Scientist: The target is a RelE/StbE family mRNA interferase, the toxin of a type II toxin-antitoxin system from Verrucomicrobiota. Its sequence is: MLIDLSKRFRTRIRAFPKSRRREIARVIDAVRDGFGAPHLHSGLGIRRLQGNYFACRAGLKLRLVFRARAGVLYFITAGNHDEVEAFMKSL

The starting design, a 92-residue minibinder, is: MKTKAQKVIELLREYKKEFKKKYKNYDPKEVEEALNIADALIMFLEIYELPDKQLKKMLEDMMEYKKENPNMKELKKAIFDYAEKLYKKVFK

Computed backbone of the complex, before any changes:
């Protein structure tokens, strides 16, 4: 699986402290390695939101939203539960 | 002393400049979309200090993706062709 990060996602990540950015990147790498293997999804907190949109956990309150399509994971945004819900409604 | 990841970042930044010059007469939106792949890789490597083994695998996955997608558009194909050159420069 390839990783792609939208401009919106990259902007949001730059706002986090360095240690949080590292943790987010580690989670992204783990999702890249485990996506498409259902037995690995539960450990990563991967949930389908709708269509080809997914979320995974990156710590206690943070979720990463990505699309999975044609061998690419496209990370779009990061936020808490309410922010992710609002993002999905704005599609 | 530069790590392999730092070498990849430098090479990608230089390639972006050449890419913009080479494809300056293409639709700017298509150019930006193709370059998003390079920008994403640069940011990931800047934030996360990948061990050489994982970096090597990431570049190998890009080369595999190119093989699996022979009909990709010219601008996107150019980015994946360059990923193969990066692999050869850094890991050979």
């Amino acid at each position: 699986m390839l990783i792609d990060l939208s401009k919106r996602f990259r902007t949001r990540i730059r706002a986090f402290p360095k240690s949080r950015r590292r943790e987010i990147a580690r989670v992204i790498d783990a999702v890249r390695d485990g996506f498409g293997a259902p037995h690995l999804h539960s450990g990563l907190g991967i949930r389908r939101l709708q269509g080809n949109y997914f979320a995974c956990r990156a710590g206690l309150k943070l979720r990463l939203v990505f699309r999975a399509r044609a061998g690419v994971l496209y990370f779009i945004t990061a936020g808490n539960h309410d922010e992710v819900e609002a993002f999905m409604k704005s599609l | 002393m530069k790590t392999k990841a730092q070498k990849v970042i430098e090479l990608l930044r230089e390639y972006k400049k050449e890419f913009k010059k080479k494809y300056k007469n293409y639709d700017p939106k298509e150019v930006e979309e193709a370059l998003n792949i390079a920008d994403a890789l640069i940011m990931f490597l800047e934030i996360y200090e990948l061990p050489d083994k994982q970096l090597k695998k990431m570049l190998e996955d890009m080369m595999e993706y190119k093989k699996e997608n022979p009909n990709m558009k010219e601008l996107k194909k150019a980015i994946f062709d360059y990923a193969e050159k990066l692999y050869k420069k850094v890991f050979k």

Where does it sit?

Colleague: Against the target's N-terminal strand and neighbouring helices, where hydrophobic side chains lie among arginines and aspartates. The structures and effects on binding are all computed, so they are presumably reasonable guesses, but none is measured.

Scientist: Each step makes a change to the template, the best design so far. Is I47A, in the binder's second helix, an upgrade?

Colleague: No, a predicted downgrade. Alanine still touches target Arg21, as isoleucine does, but binder Asn36 loses its hydrogen bonds to target Asp4 and the Leu5 backbone. Isoleucine may help seat the whole helix.

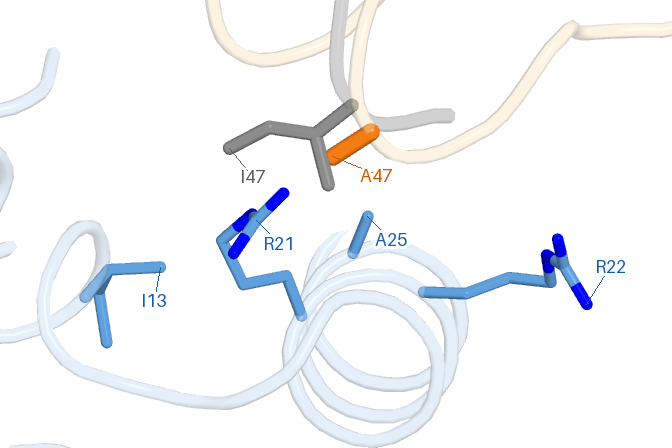
I47A, with the old side chain gray, the new one orange, and target Ile13, Arg21, Arg22 and Ala25 blue. Here and below, any dashes link polar atoms that lie close in one sampled model; a bond that most other predictions lack is treated as absent in the text.

Scientist: What happens to predicted affinity with N36Q, in the same helix?

Colleague: It falls sharply. Binder Asn36 hydrogen-bonds to target Asp4, Arg10 and the Leu5 backbone. With glutamine, the binder cannot be placed reliably. The extra methylene may push the amide past its partners.

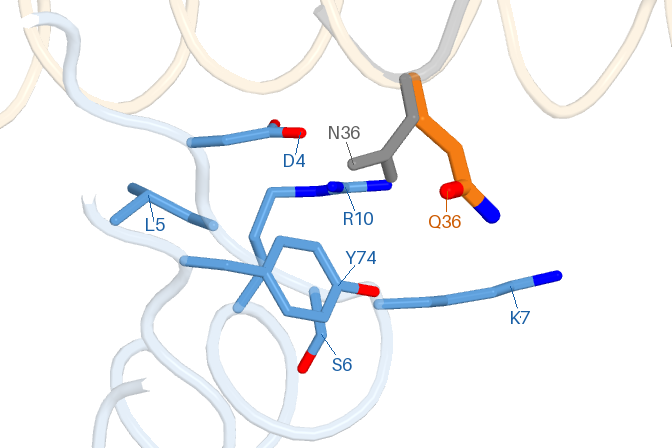
N36Q laid onto the template's pose, near target Asp4, Leu5 and Arg10.

Scientist: Does A40Q leave binding increased, decreased or unchanged?

Colleague: Greatly decreased, by prediction. Binder Ala40, a turn along the helix, nestles against target Asp4 and Leu5. The glutamine variant has no dependable binding position, perhaps because that space is tight.

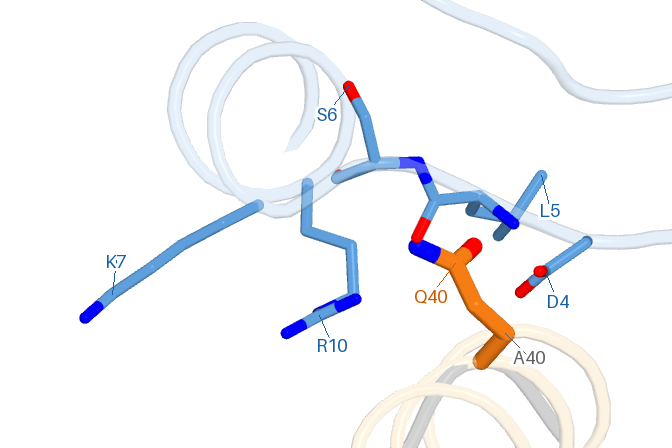
A40Q laid onto the template's pose, near target Asp4, Leu5 and Arg10.

Scientist: Suppose I claim that D39H, next door, makes a better binder. Do you agree?

Colleague: I disagree; it is predicted to bind far worse. Binder Asp39 only grazes target Arg10, yet histidine leaves the complex uncertain. So light a contact explains little, though a negative charge near arginine may matter.

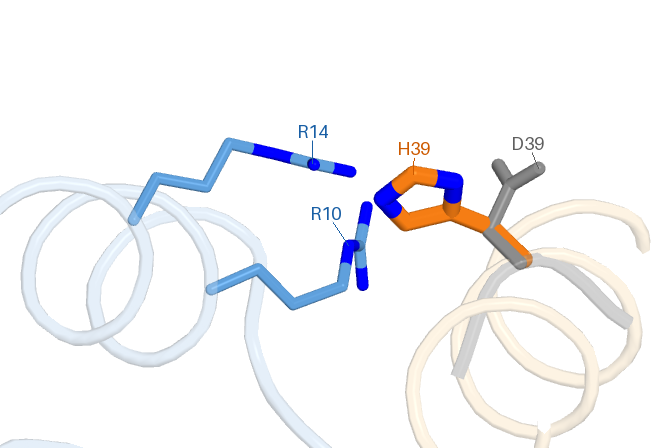
D39H laid onto the template's pose, near target Arg10 and Arg14.

Scientist: Is the target bound less tightly after A40M?

Colleague: Yes, much less tightly, as modelled. Alanine fits against target Asp4 and Leu5, whereas methionine yields no trustworthy arrangement. Polar and hydrophobic replacements fare alike, which points to size.

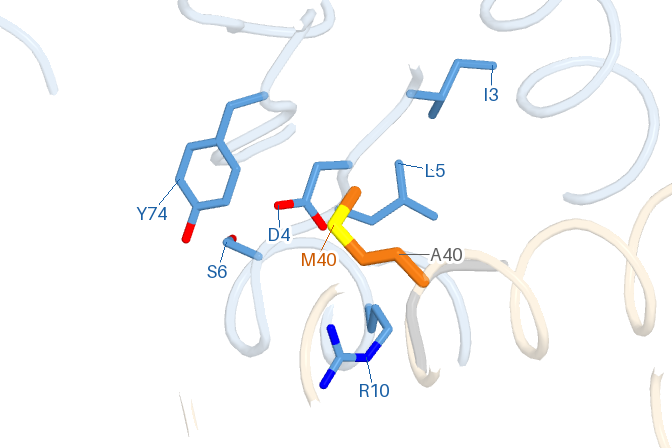
A40M laid onto the template's pose, near target Ile3, Asp4 and Leu5.

Scientist: In which direction does N36Y shift affinity?

Colleague: Steeply downward, in the prediction. No convincing complex emerges. A bulky ring probably cannot reproduce asparagine's hydrogen bonds to target Asp4, Leu5 and Arg10.

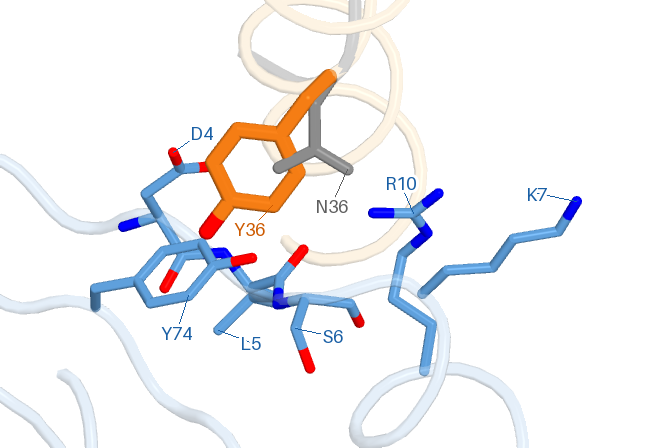
N36Y laid onto the template's pose, near target Asp4, Leu5, Arg10 and Tyr74.

Scientist: Is M58Q, in the third helix, an upgrade?

Colleague: Yes, a predicted upgrade. Methionine merely brushes target Arg32, while glutamine hydrogen-bonds to it and to the target's Ile3 backbone. An amide of similar reach seems to suit these polar partners. Other contacts shift, with binder Asn36 losing its bonds to target Asp4 and Leu5, and binder Met43 reaching that leucine. M58Q joins the template.

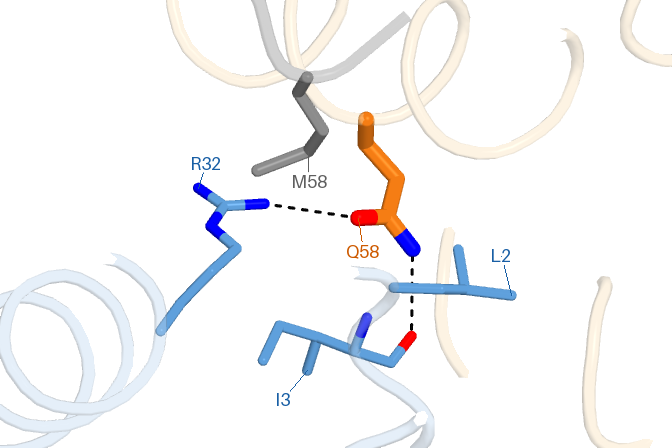
M58Q with target Leu2, Ile3 and Arg32.

Scientist: Describe what Q54D, also in the third helix, does to predicted affinity.

Colleague: It falls a long way. Binder Gln54 lightly touches target Asp29 and Arg32. Aspartate puts a negative charge close to that same Asp29, probably causing repulsion, and binder Gln58 loses its bond to the target's Ile3 backbone.

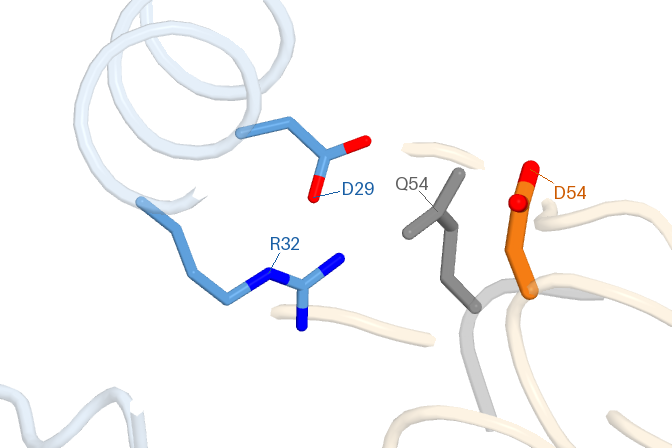
Q54D with target Asp29 and Arg32.

Scientist: How would you classify the effect of F44N, in the second helix?

Colleague: Predicted binding is greatly decreased. Binder Phe44 rests against target Ile3, and with asparagine the binder's placement becomes doubtful. A small amide is presumably a poor match for this hydrophobic patch.

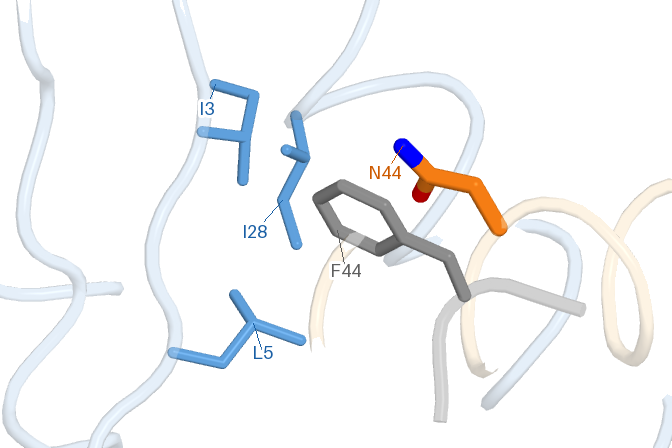
F44N with target Ile3, Leu5 and Ile28.

Scientist: My claim is that M43G beats the template. Agree or disagree?

Colleague: Disagree; it is expected to bind worse. From the second helix, Met43 lies across target Leu5, Arg10, Ile13 and Arg14. Glycine keeps only faint contact with the first two. It leaves that surface less covered and may also loosen the helix.

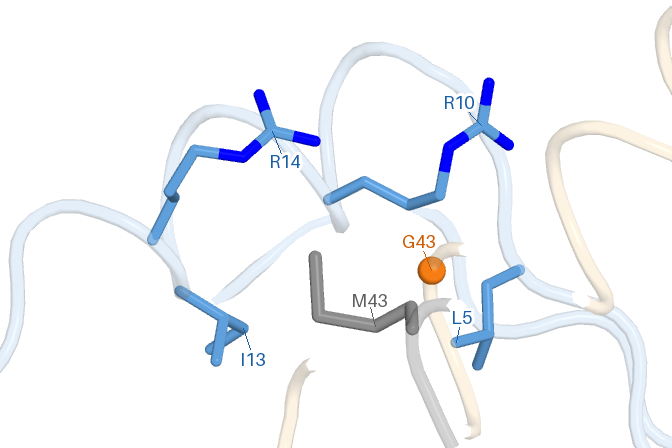
M43G with target Leu5, Arg10, Ile13 and Arg14.

Scientist: Does A40S loosen the hold on the target?

Colleague: No, the predicted hold is tighter. In this template alanine touches target Leu5. Serine keeps that contact, reaches target Asp4 and hydrogen-bonds to the Leu5 backbone. It appears small enough to fit where glutamine and methionine do not, while offering the strand a hydroxyl. A40S is carried forward with M58Q.

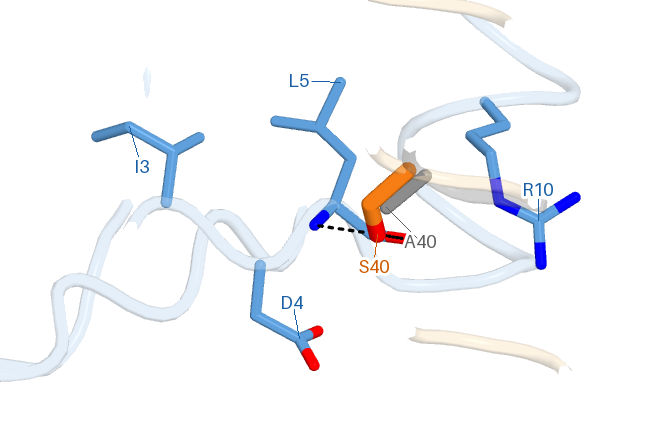
A40S with target Ile3, Asp4, Leu5 and Arg10.

Scientist: On this new template, which way does F44N move affinity?

Colleague: Downward, by a large predicted margin. Phenylalanine here leans on target Ile28, while asparagine scarcely reaches target Ala25. Binder Met43 also loses target Ile13, and binder Gln54 its bond to target Arg32. Removing hydrophobic bulk seems to unsettle the surrounding interface.

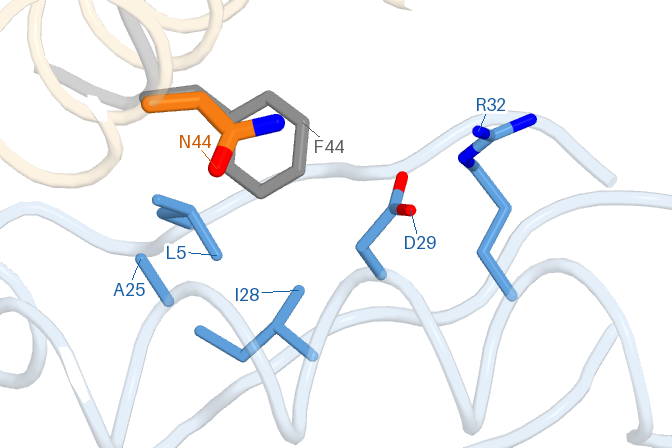
F44N with target Leu5, Ala25, Ile28 and Arg32.

Scientist: Is N36F an upgrade?

Colleague: No, a large predicted downgrade. The ring lies against target Asp4, Leu5, Ser6 and Tyr74, but gives up asparagine's hydrogen bonds to target Asp4 and Arg10. Taken with glutamine and tyrosine, this suggests that the position needs a short polar side chain.

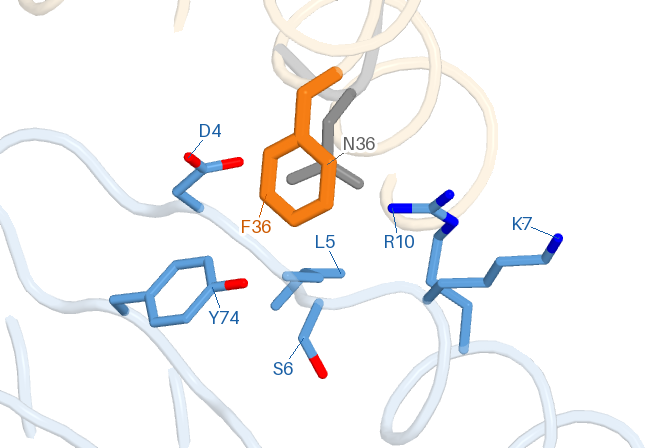
N36F with target Asp4, Leu5, Ser6, Arg10 and Tyr74.

Scientist: How does predicted affinity respond to Y48F, in the loop after the second helix?

Colleague: It holds about steady. Tyrosine contacts target Ala25 and Asp29. Without the hydroxyl, the ring settles among target Ile13, Arg21, Ile24, Ala25 and Ile28. The more hydrophobic setting brings no clear gain, for reasons the contacts don't reveal, and the template is unchanged.

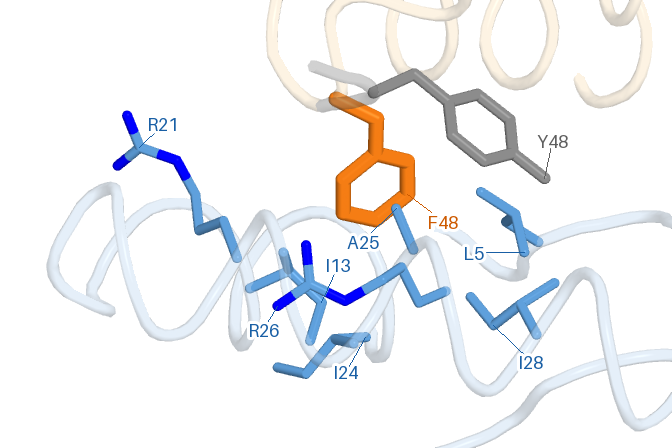
Y48F with target Ile13, Arg21, Ile24, Ala25 and Ile28.

Scientist: Is binding increased, decreased or unchanged by M43E?

Colleague: Decreased, as computed. Glutamate keeps methionine's contacts with target Leu5, Arg10 and Arg14, and forms a salt bridge with the last, but loses target Ile13. As with glycine, lost hydrophobic cover may be the cost, and the charge pair apparently does not repay it.

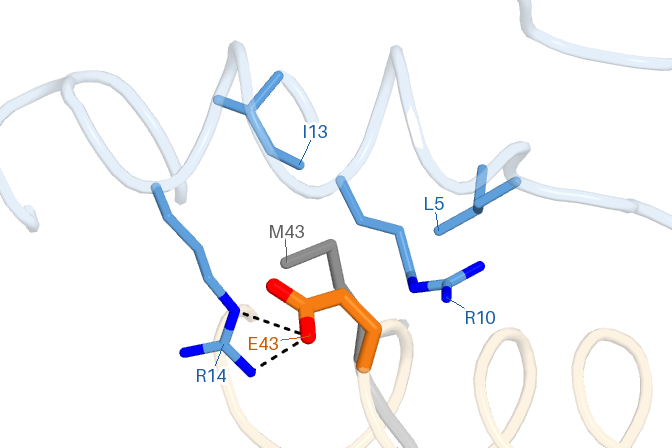
M43E with target Leu5, Arg10, Ile13 and Arg14.

Scientist: Say I claim that Y65I, in the third helix, gives a better binder.

Colleague: I disagree; predicted binding is about equal. Tyrosine touches target Leu2 and Val72, and isoleucine touches target Leu2 and Gly71. Either seems to cover that leucine adequately. The template keeps Tyr65.

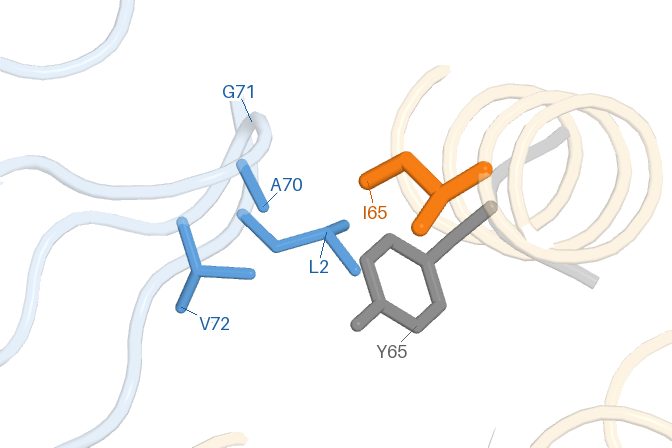
Y65I with target Leu2, Ala70, Gly71 and Val72.

Scientist: Is the target held less tightly after Y48S?

Colleague: No, far more tightly, according to the prediction. Tyrosine's contacts with target Ala25 and Asp29 give way to a hydrogen bond from the serine's backbone to target Arg22, and binder Phe44 gains target Leu5 and Ala25. Since exchanging one ring for another makes little difference, removing the ring may be what lets the loop and helix settle. Y48S joins the template.

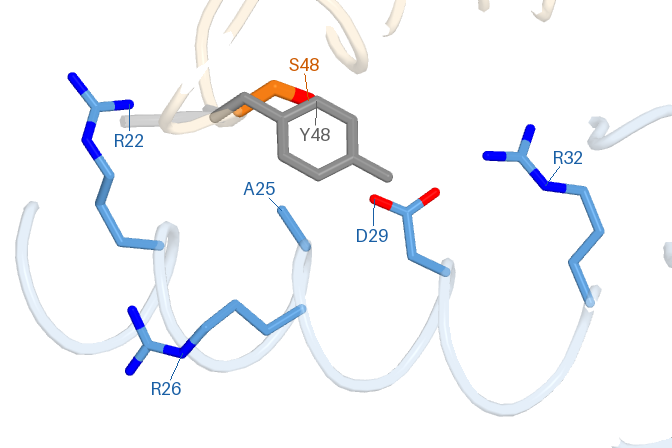
Y48S with target Arg22, Ala25, Arg26 and Asp29.

Scientist: Predict the direction in which I47V shifts affinity.

Colleague: Downward; a large drop is expected. Valine still touches target Arg21 and Ala25, but the backbone hydrogen bond from this position to target Arg22 disappears, and binder Phe44 loses target Leu5. As with alanine, a shorter side chain may alter how the helix sits.

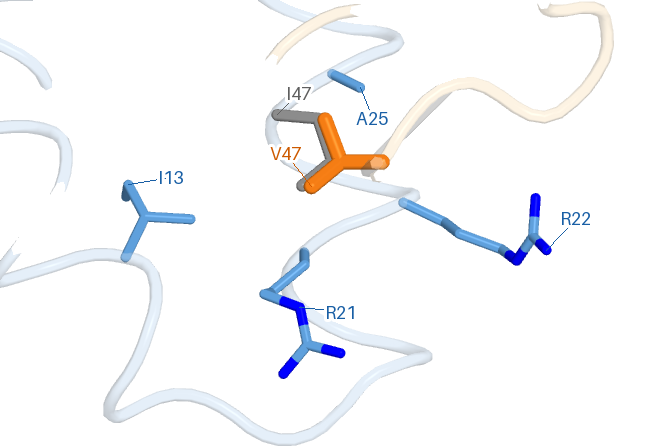
I47V with target Ile13, Arg21, Arg22 and Ala25.

Scientist: Is F44L an upgrade?

Colleague: No, this step is more of a predicted sidegrade. Leucine keeps phenylalanine's contacts with target Ile3 and Leu5, but not with Ala25 and Ile28. Binder Asn36 gains bonds to target Asp4 and the Leu5 backbone, perhaps compensating. Set beside asparagine, leucine suggests that hydrophobicity matters more here than aromaticity. Phe44 stays in the template.

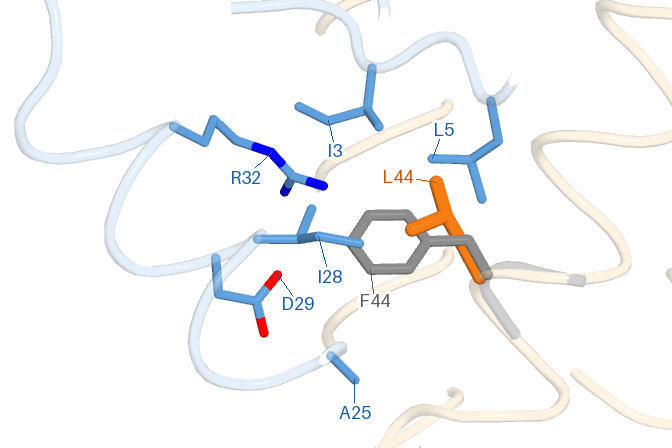
F44L with target Ile3, Leu5, Ala25 and Ile28.

Scientist: Which design comes out best overall?

Colleague: The one carrying A40S, Y48S and M58Q. It is predicted to bind far better than the start, with a confidently modelled interface. Its sequence is: MKTKAQKVIELLREYKKEFKKKYKNYDPKEVEEALNIADSLIMFLEISELPDKQLKKQLEDMMEYKKENPNMKELKKAIFDYAEKLYKKVFK

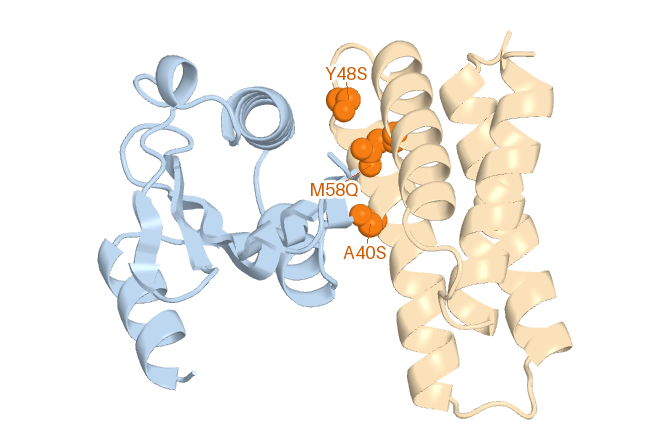
The final complex, with the target pale blue, the binder pale orange, and the side chains from A40S, Y48S and M58Q as orange spheres.

Scientist: What does this target want from a binder?

Colleague: Along the target's N-terminal strand and the arginines beside it, the predictions favor polar side chains of suitable length. Binder Ser40 bonds to the target's Leu5 backbone, binder Gln58 to its Ile3 backbone and Arg32, and binder Asn36 to its Arg10.

They also favor a hydrophobic face on the binder's second helix: methionine at 43 over target Leu5 and Ile13, phenylalanine or leucine at 44 against target Ile3 and Leu5, and isoleucine at 47 beside target Arg21 and Ala25. At binder position 48, a small serine is preferred to a ring, with the nearby backbone bonding to target Arg22. At binder position 65, either tyrosine or isoleucine can cover target Leu2.

In the binder, the predictions argue against larger side chains at 36, long ones at 40, histidine in place of Asp39, and a negative charge at 54, next to target Asp29. They also disfavor stripping or charging Met43, shortening Ile47, and putting a small polar side chain at 44.